A valine on a β-strand of the target offers a binder two kinds of contact: a hydrophobic side chain to pack against and a backbone available for hydrogen bonding. The target is a bacterial pyridoxamine 5'-phosphate oxidase N-terminal domain-containing protein, and the binder is a 114-residue nanobody.

Target sequence: MTKISKEIIDMVNMPGRIGTIATASKQGIPNMAYFGSPQLTSDGVLTMAIENNHTLKNLEENPYAVFLCIAESPVSFNTPGCRLYLTVREVQKEGAFYDAVRGALVAKAGEVAAAGVASAVSFDVTEVRALVDRND

Starting nanobody: DVQLQESGGGLVQAGGSLRLSCAASGSISDITIMGWWRQAPGKEREFVARIVNRGIIELADSVKGRFTISIDSAENTLALQMNRLKPEDTAVYYCFALRGQTYWGQGTQVTVSS

Computed backbone of the complex, before any changes:
């Protein structure tokens, strides 16, 4: 339902951007990790390939996440970037959605990078915020 | 592996109510994320409601104030109470559950006539 500008879509999908995903357990214990595979569709859906890791465990019990995107380094208050607030839409370990997401990672980063992929995840984007927001 | 079976769909006049049920195989207490999606003809699947950690409820804006989602642990079922139905609520309603991966039911048709 959140409308996402082409500028944000292009930034998230740009080669070389830095991306991290923050998640939490059902008790609210946070985790954050680096992910290169997230891609944003024109429909406002973020997809990613993921291994059996702490991030995936959190998402299985808490569907809320935040993706922080930084377009370049070194970082300043003028650095392009954004934060996408997410809720889990779907998690699959096989099938057409899984194959598409894994295949995109193979095309981008090769088969070795994709060897450990256990799941494909899609998220609805519920809010877009600036990389730097003085109200934080 | 979770098997889900929806029931309670049907034809109802605008302003009416329906209650959907979703029976789950295995213990529903081991599933922390369950809910409902729907798909109208020619449209993409859209979120309706979910329960997270058996107490955190999220509803789509389009159904807030009209739909209620709940779990009956004794019957091992998920329910969707739909009130003040509108023609735009017409869709196939799918139950879902996340445990290792997302499992879907077969869907139940809800048709709201004007």
């Amino acid at each position: 339902m959140t409308k996402i500008s082409k500028e944000i879509i292009d930034m998230v999908n740009m080669p070389g951007r830095i991306g991290t995903i923050a998640t939490a357990s059902k008790q609210g214990i946070p985790n954050m990790a680096y992910f290169g595979s997230p891609q944003l569709t024109s429909d406002g859906v973020l997809t990613m390939a993921i291994e059996n890791n702490h991030t995936l465990k959190n998402l299985e019990e808490n569907p809320y996440a935040v993706f922080l995107c930084i377009a370049e380094s070194p970082v300043s208050f003028n650095t392009p970037g954004c934060r996408l607030y997410l809720t889990v839409r779907e998690v699959q370990k096989e099938g057409a959605f899984y194959d598409a997401v894994r295949g995109a990672l193979v095309a981008k980063a090769g088969e070795v990078a994709a060897a450990g992929v256990a799941s494909a995840v899609s998220f609805d984007v519920t809010e877009v915020r600036a990389l730097v927001d003085r109200n934080d | 592996d979770v098997q889900l079976q929806e029931s309670g769909g049907g034809l109802v006049q605008a302003g009416g109510s329906l209650r959907l049920s979703c029976a789950a195989s295995g213990s529903i207490s081991d599933i922390t994320i369950m809910g409902w999606w729907r798909q109208a003809p020619g449209k993409e699947r859209e979120f309706v409601a979910r329960i997270v950690n058996r107490g955190i409820i999220e509803l789509a804006d389009s159904v807030k104030g009209r739909f209620t989602i709940s779990i009956d642990s004794a019957e091992n079922t998920l329910a969707l109470q739909m009130n003040r139905l509108k023609p735009e609520d017409t869709a196939v309603y799918y139950c879902f559950a996340l445990r290792g991966q997302t499992y879907w039911g077969q869907g139940t048709q809800v048709t709201v006539s004007s």

All structures and binding changes here come from a computer model's assessment of each interface, not from measurement. Residues are numbered sequentially along each chain, not by an antibody scheme.

## Variant 1: position 102

T to V at position 102, in the binder's CDR3, is predicted to strongly disfavor binding. The threonine rests against target E90, and its backbone hydrogen-bonds to target V91 and Q92. Its hydroxyl adds another bond to the V91 backbone. Valine has a similar shape but no hydroxyl, which may explain why no reliable binding pose emerges. Threonine stays.

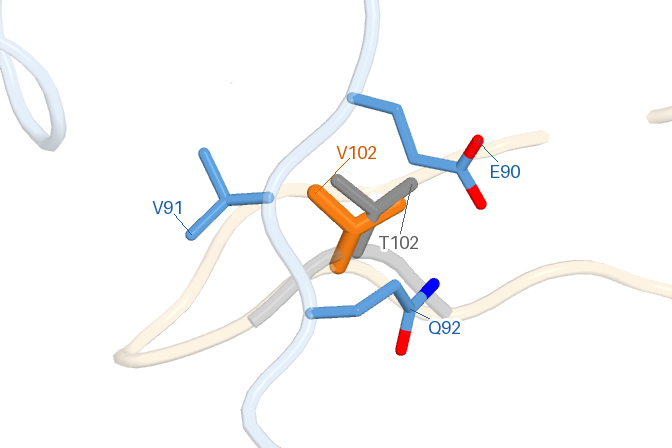
T to V at position 102, overlaid on the earlier pose, with the old side chain gray, the new one orange and target E90, V91 and Q92 blue. Throughout, dashed lines are the polar contacts of just the one model drawn; the description keeps to bonds found in a majority of the models.

## Variant 2: position 98

The variant with L to I at position 98 is predicted to perform on par with the running best. This CDR3 leucine packs against target E60 and V91, whereas isoleucine only grazes the target strand from V88 to V91. Binder R50 meanwhile trades hydrogen bonds to target T87 and V88 for a salt bridge with target D124, perhaps compensating. Leucine is kept.

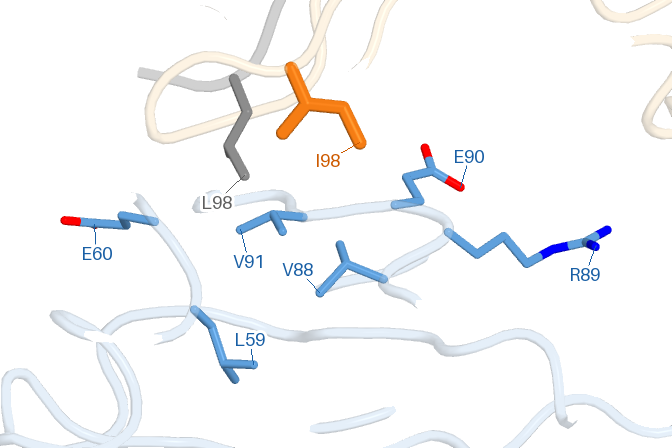
L to I at position 98, with target L59, E60 and V88 through V91.

## Variant 3: position 33

Let's talk about I to L at position 33, in CDR1. It leaves predicted binding about the same. Packing shifts from target E61 and P63 to V88, while binder T32 picks up P63. Either hydrophobic side chain seems to fit, and isoleucine stays.

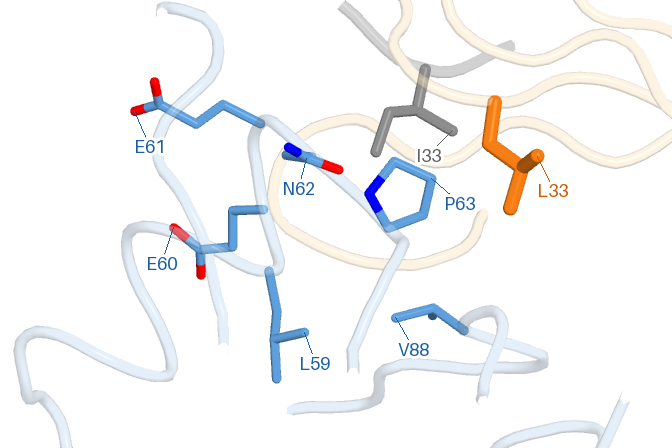
I to L at position 33, with target L59 through P63 and V88.

## Variant 4: positions 50 and 56

The CDR2 mutations R to Q at position 50 and I to S at position 56 severely compromise predicted affinity. The arginine hydrogen-bonds to target T87 and the V88 backbone, and the isoleucine brushes target Y64. The variant cannot be placed with confidence and is dropped. Losing arginine's reach and charge is a plausible cause, but the two effects cannot be separated.

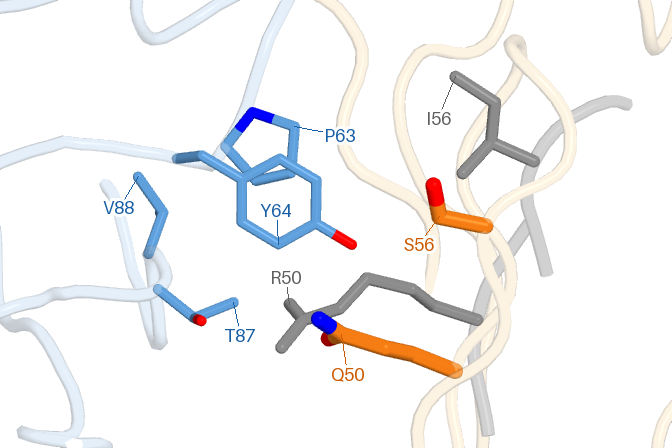
R to Q at position 50 and I to S at position 56, with target P63, Y64, T87 and V88.

## Variant 5: position 98

With L to Y at position 98, the binder is expected to bind more avidly. Tyrosine keeps leucine's packing against target E60 and V91, extends it to L59 and V88, and hydrogen-bonds to the backbone of L59 and E60. A ring with a polar tip seems suited to bridging the target's strand and helix. Elsewhere, binder R50 swaps its hydrogen bonds for the salt bridge to target D124, and binder R45 loses its bridge to target E90. This becomes the running best.

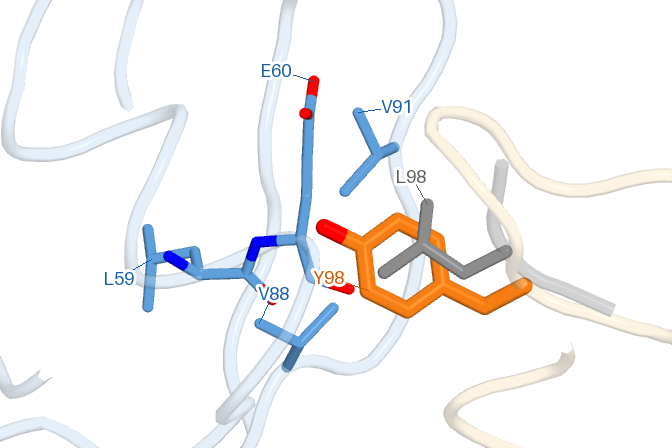
L to Y at position 98, with target L59, E60, V88 and V91.

## Variant 6: positions 54 and 56

The variant with R to N at position 54 and I to V at position 56 performs better than the running best in the model. The arginine has no stable target contact, and the isoleucine now leans on target Y64. Both replacements only skim that ring, so the contacts do not explain the gain. The two mutations are carried forward together.

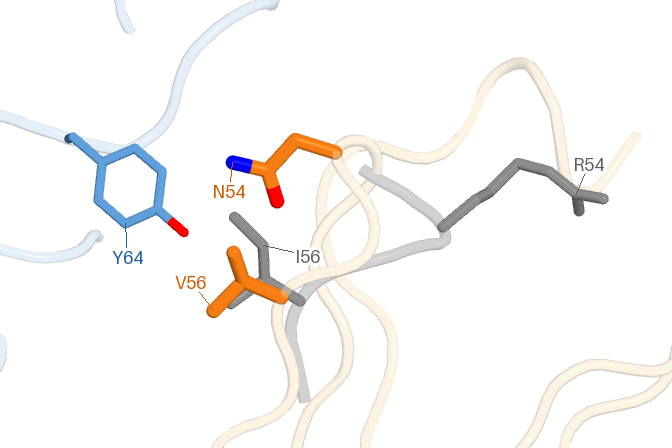
R to N at position 54 and I to V at position 56, with target Y64.

## Variant 7: position 101

Consider Q to R at position 101, in CDR3. It hardly changes predicted binding. Packing against target K93 gives way to a hydrogen bond with target Q92, apparently an even exchange. Glutamine stays.

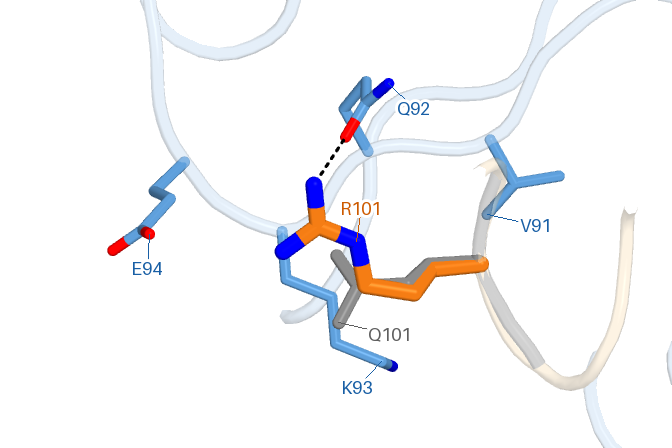
Q to R at position 101, with target V91 through E94.

## Variant 8: position 98

The mutation Y to I at position 98 compromises predicted affinity. Isoleucine lightly touches target V88 through V91 and loses the hydrogen bonds to target L59 and E60. It is probably too short to span strand and helix, and it has no polar tip. Tyrosine stays.

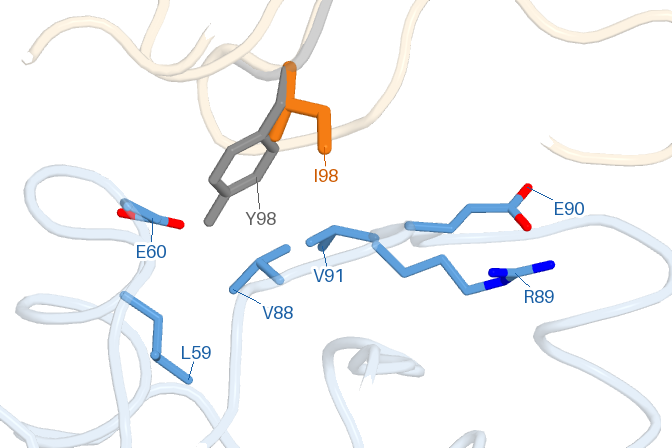
Y to I at position 98, with target L59, E60 and V88 through V91.

## Variant 9: position 32

With T to S at position 32, in CDR1, the binder is expected to bind far less avidly. Serine keeps threonine's hydrogen bond to the backbone of target E60 but loses the packing against target P63. Binder I33, V52 and Y98 also lose their respective contacts with target V88, Y64 and L59. This suggests that threonine's methyl group helps seat the wider interface. Serine is not adopted.

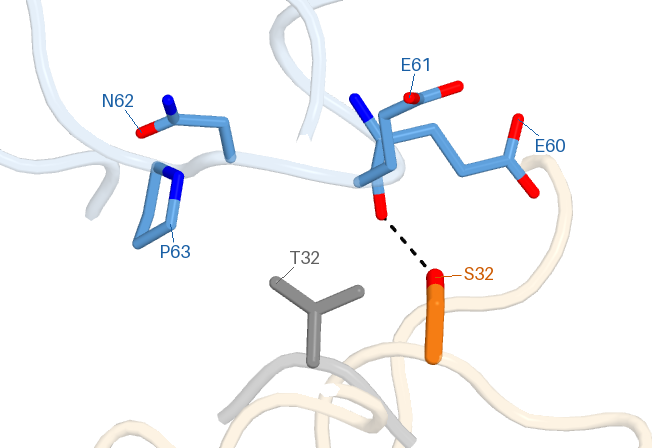
T to S at position 32, with target E60 through P63.

## Variant 10: position 33

I to P at position 33, within the binding region, strongly disfavors binding in the model. The isoleucine lies against target P63 and V88, while the proline variant has no dependable pose. Proline restricts the backbone and removes its amide hydrogen, so it may distort CDR1 as well as reduce packing. Isoleucine stays.

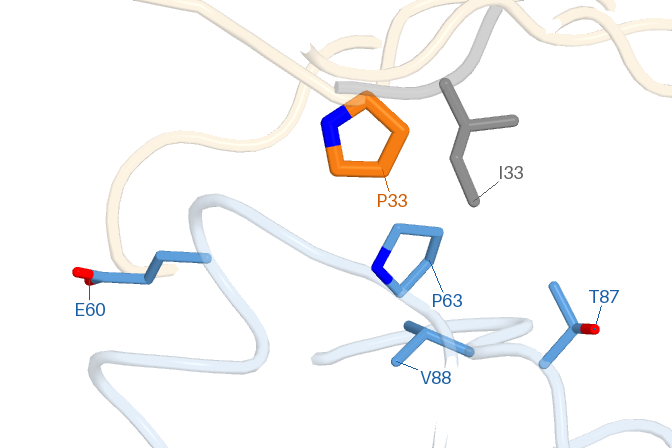
I to P at position 33, with target E60, P63, T87 and V88.

## Variant 11: position 98

The variant with Y to W at position 98 is predicted to perform far worse than the running best. No convincing complex forms. Tryptophan is also aromatic, but it lacks the hydroxyl and may be too broad for tyrosine's place among target L59, E60, V88 and V91. Tyrosine is retained.

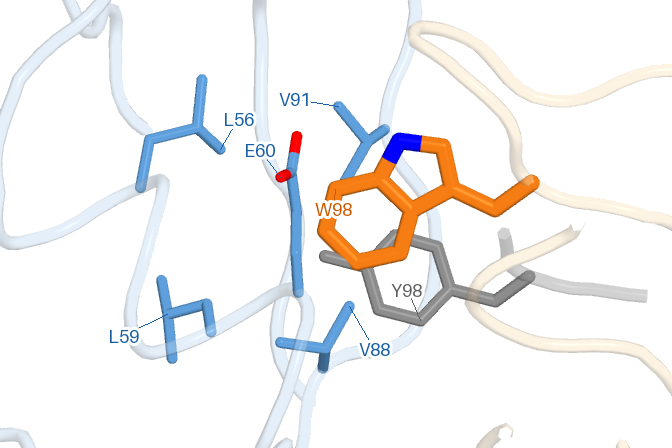
Y to W at position 98, with target L56, L59, E60, V88 and V91.

## Variant 12: position 100

Let's talk about G to Q at position 100, in CDR3. Predicted binding is essentially unchanged. Glycine makes glancing contact with target E60, V91 and K93, and glutamine settles against E60. Contact between two flexible polar side chains may add little. Glycine stays.

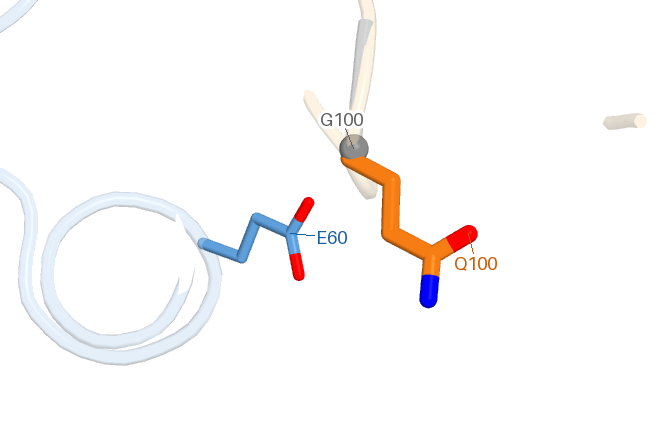
G to Q at position 100, with target E60.

## Variant 13: position 50

The mutation R to G at position 50 sharply compromises predicted affinity. Arginine lies along target T87 and forms the salt bridge with target D124. Glycine can do neither, and the pose becomes uncertain. This single change shows that the model depends on the arginine, probably for both length and charge, and it is kept.

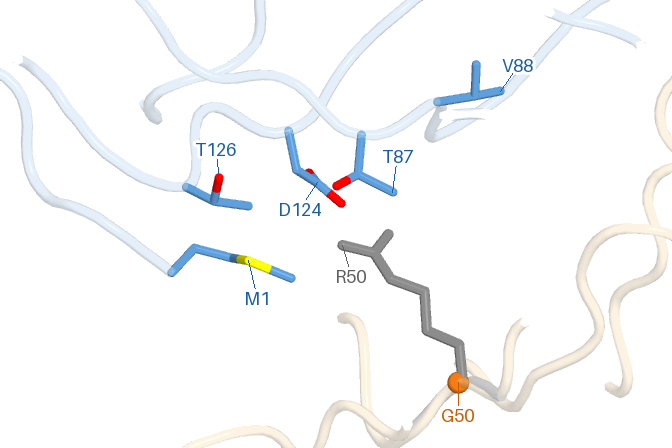
R to G at position 50, overlaid on the earlier pose, with target M1, T87, V88, D124 and T126.

## Variant 14: position 54

With N to H at position 54, the binder is expected to bind less avidly. Asparagine just reaches target Y64, while histidine has no consistent target contact. So faint a contact does not readily explain the decline. Asparagine stays.

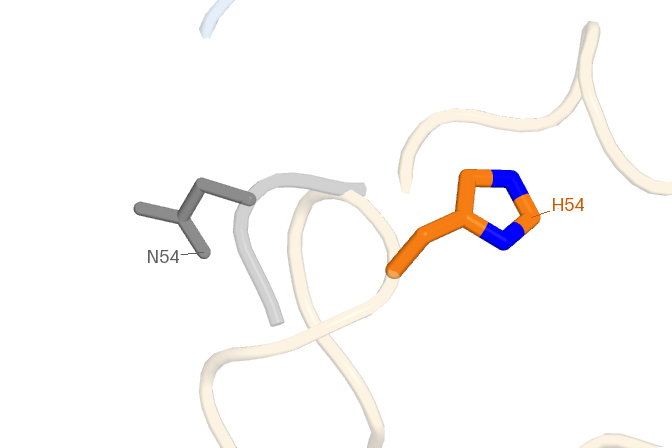
N to H at position 54, with the old binder overlaid on the new pose and no target residue near enough to draw.

## Variant 15: position 98

Y to L at position 98, which restores the starting residue, is predicted to disfavor binding. Leucine still packs against target V88 and V91 but gives up the contacts with target L59 and E60. As with isoleucine, touching the strand alone seems a poor substitute for also bonding to the helix. Tyrosine stays.

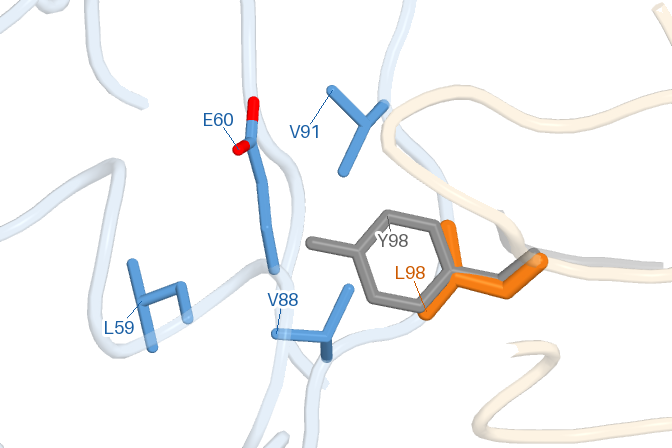
Y to L at position 98, with target L59, E60, V88 and V91.

## Variant 16: position 32

The variant with T to V at position 32 is predicted to perform better than the running best. Valine gives up the hydrogen bond to target E60 and packs against target E61 as well as P63, while binder Y98 loses its packing against E60. Alongside the serine result, this suggests that branched, nonpolar bulk matters more here than a hydroxyl. Valine is carried forward.

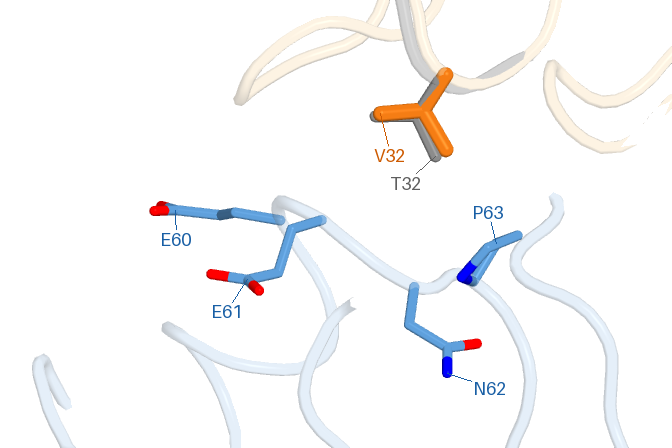
T to V at position 32, with target E60 through P63.

## What the target wants

Variant 16 is the best design overall, with a confidently modelled interface and far better predicted binding than the start. It carries T to V at position 32, R to N at position 54, I to V at position 56 and L to Y at position 98.

Final nanobody: DVQLQESGGGLVQAGGSLRLSCAASGSISDIVIMGWWRQAPGKEREFVARIVNNGVIELADSVKGRFTISIDSAENTLALQMNRLKPEDTAVYYCFAYRGQTYWGQGTQVTVSS

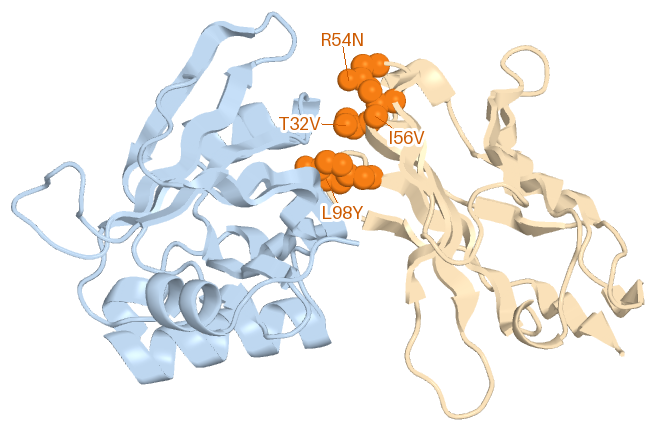
The final complex, with the target pale blue, the binder pale orange and the side chains that differ from the start as orange spheres.

The predictions favor a binder that holds the target strand around V91 and reaches across to the neighboring helix. In CDR3, they favor threonine at position 102 to bond with the strand's backbone, and tyrosine at 98 to cover target V88 and V91 while bonding to the backbone of target L59. In CDR1, they favor aliphatic side chains near target P63 and V88: valine at 32, and isoleucine or leucine at 33. In CDR2, they favor arginine at 50, opposite target D124, and the pairing of asparagine at 54 with valine at 56, whose benefit is unexplained. Binder positions 100 and 101 tolerate the polar replacements tried.

The predictions argue against leucine, isoleucine or tryptophan in place of binder Y98, and against serine at 32, proline at 33, glycine at 50, histidine at 54 and valine at 102. Each hydroxyl has to be judged in its own setting, since the same T to V mutation improves predicted binding at position 32 and greatly weakens it at position 102.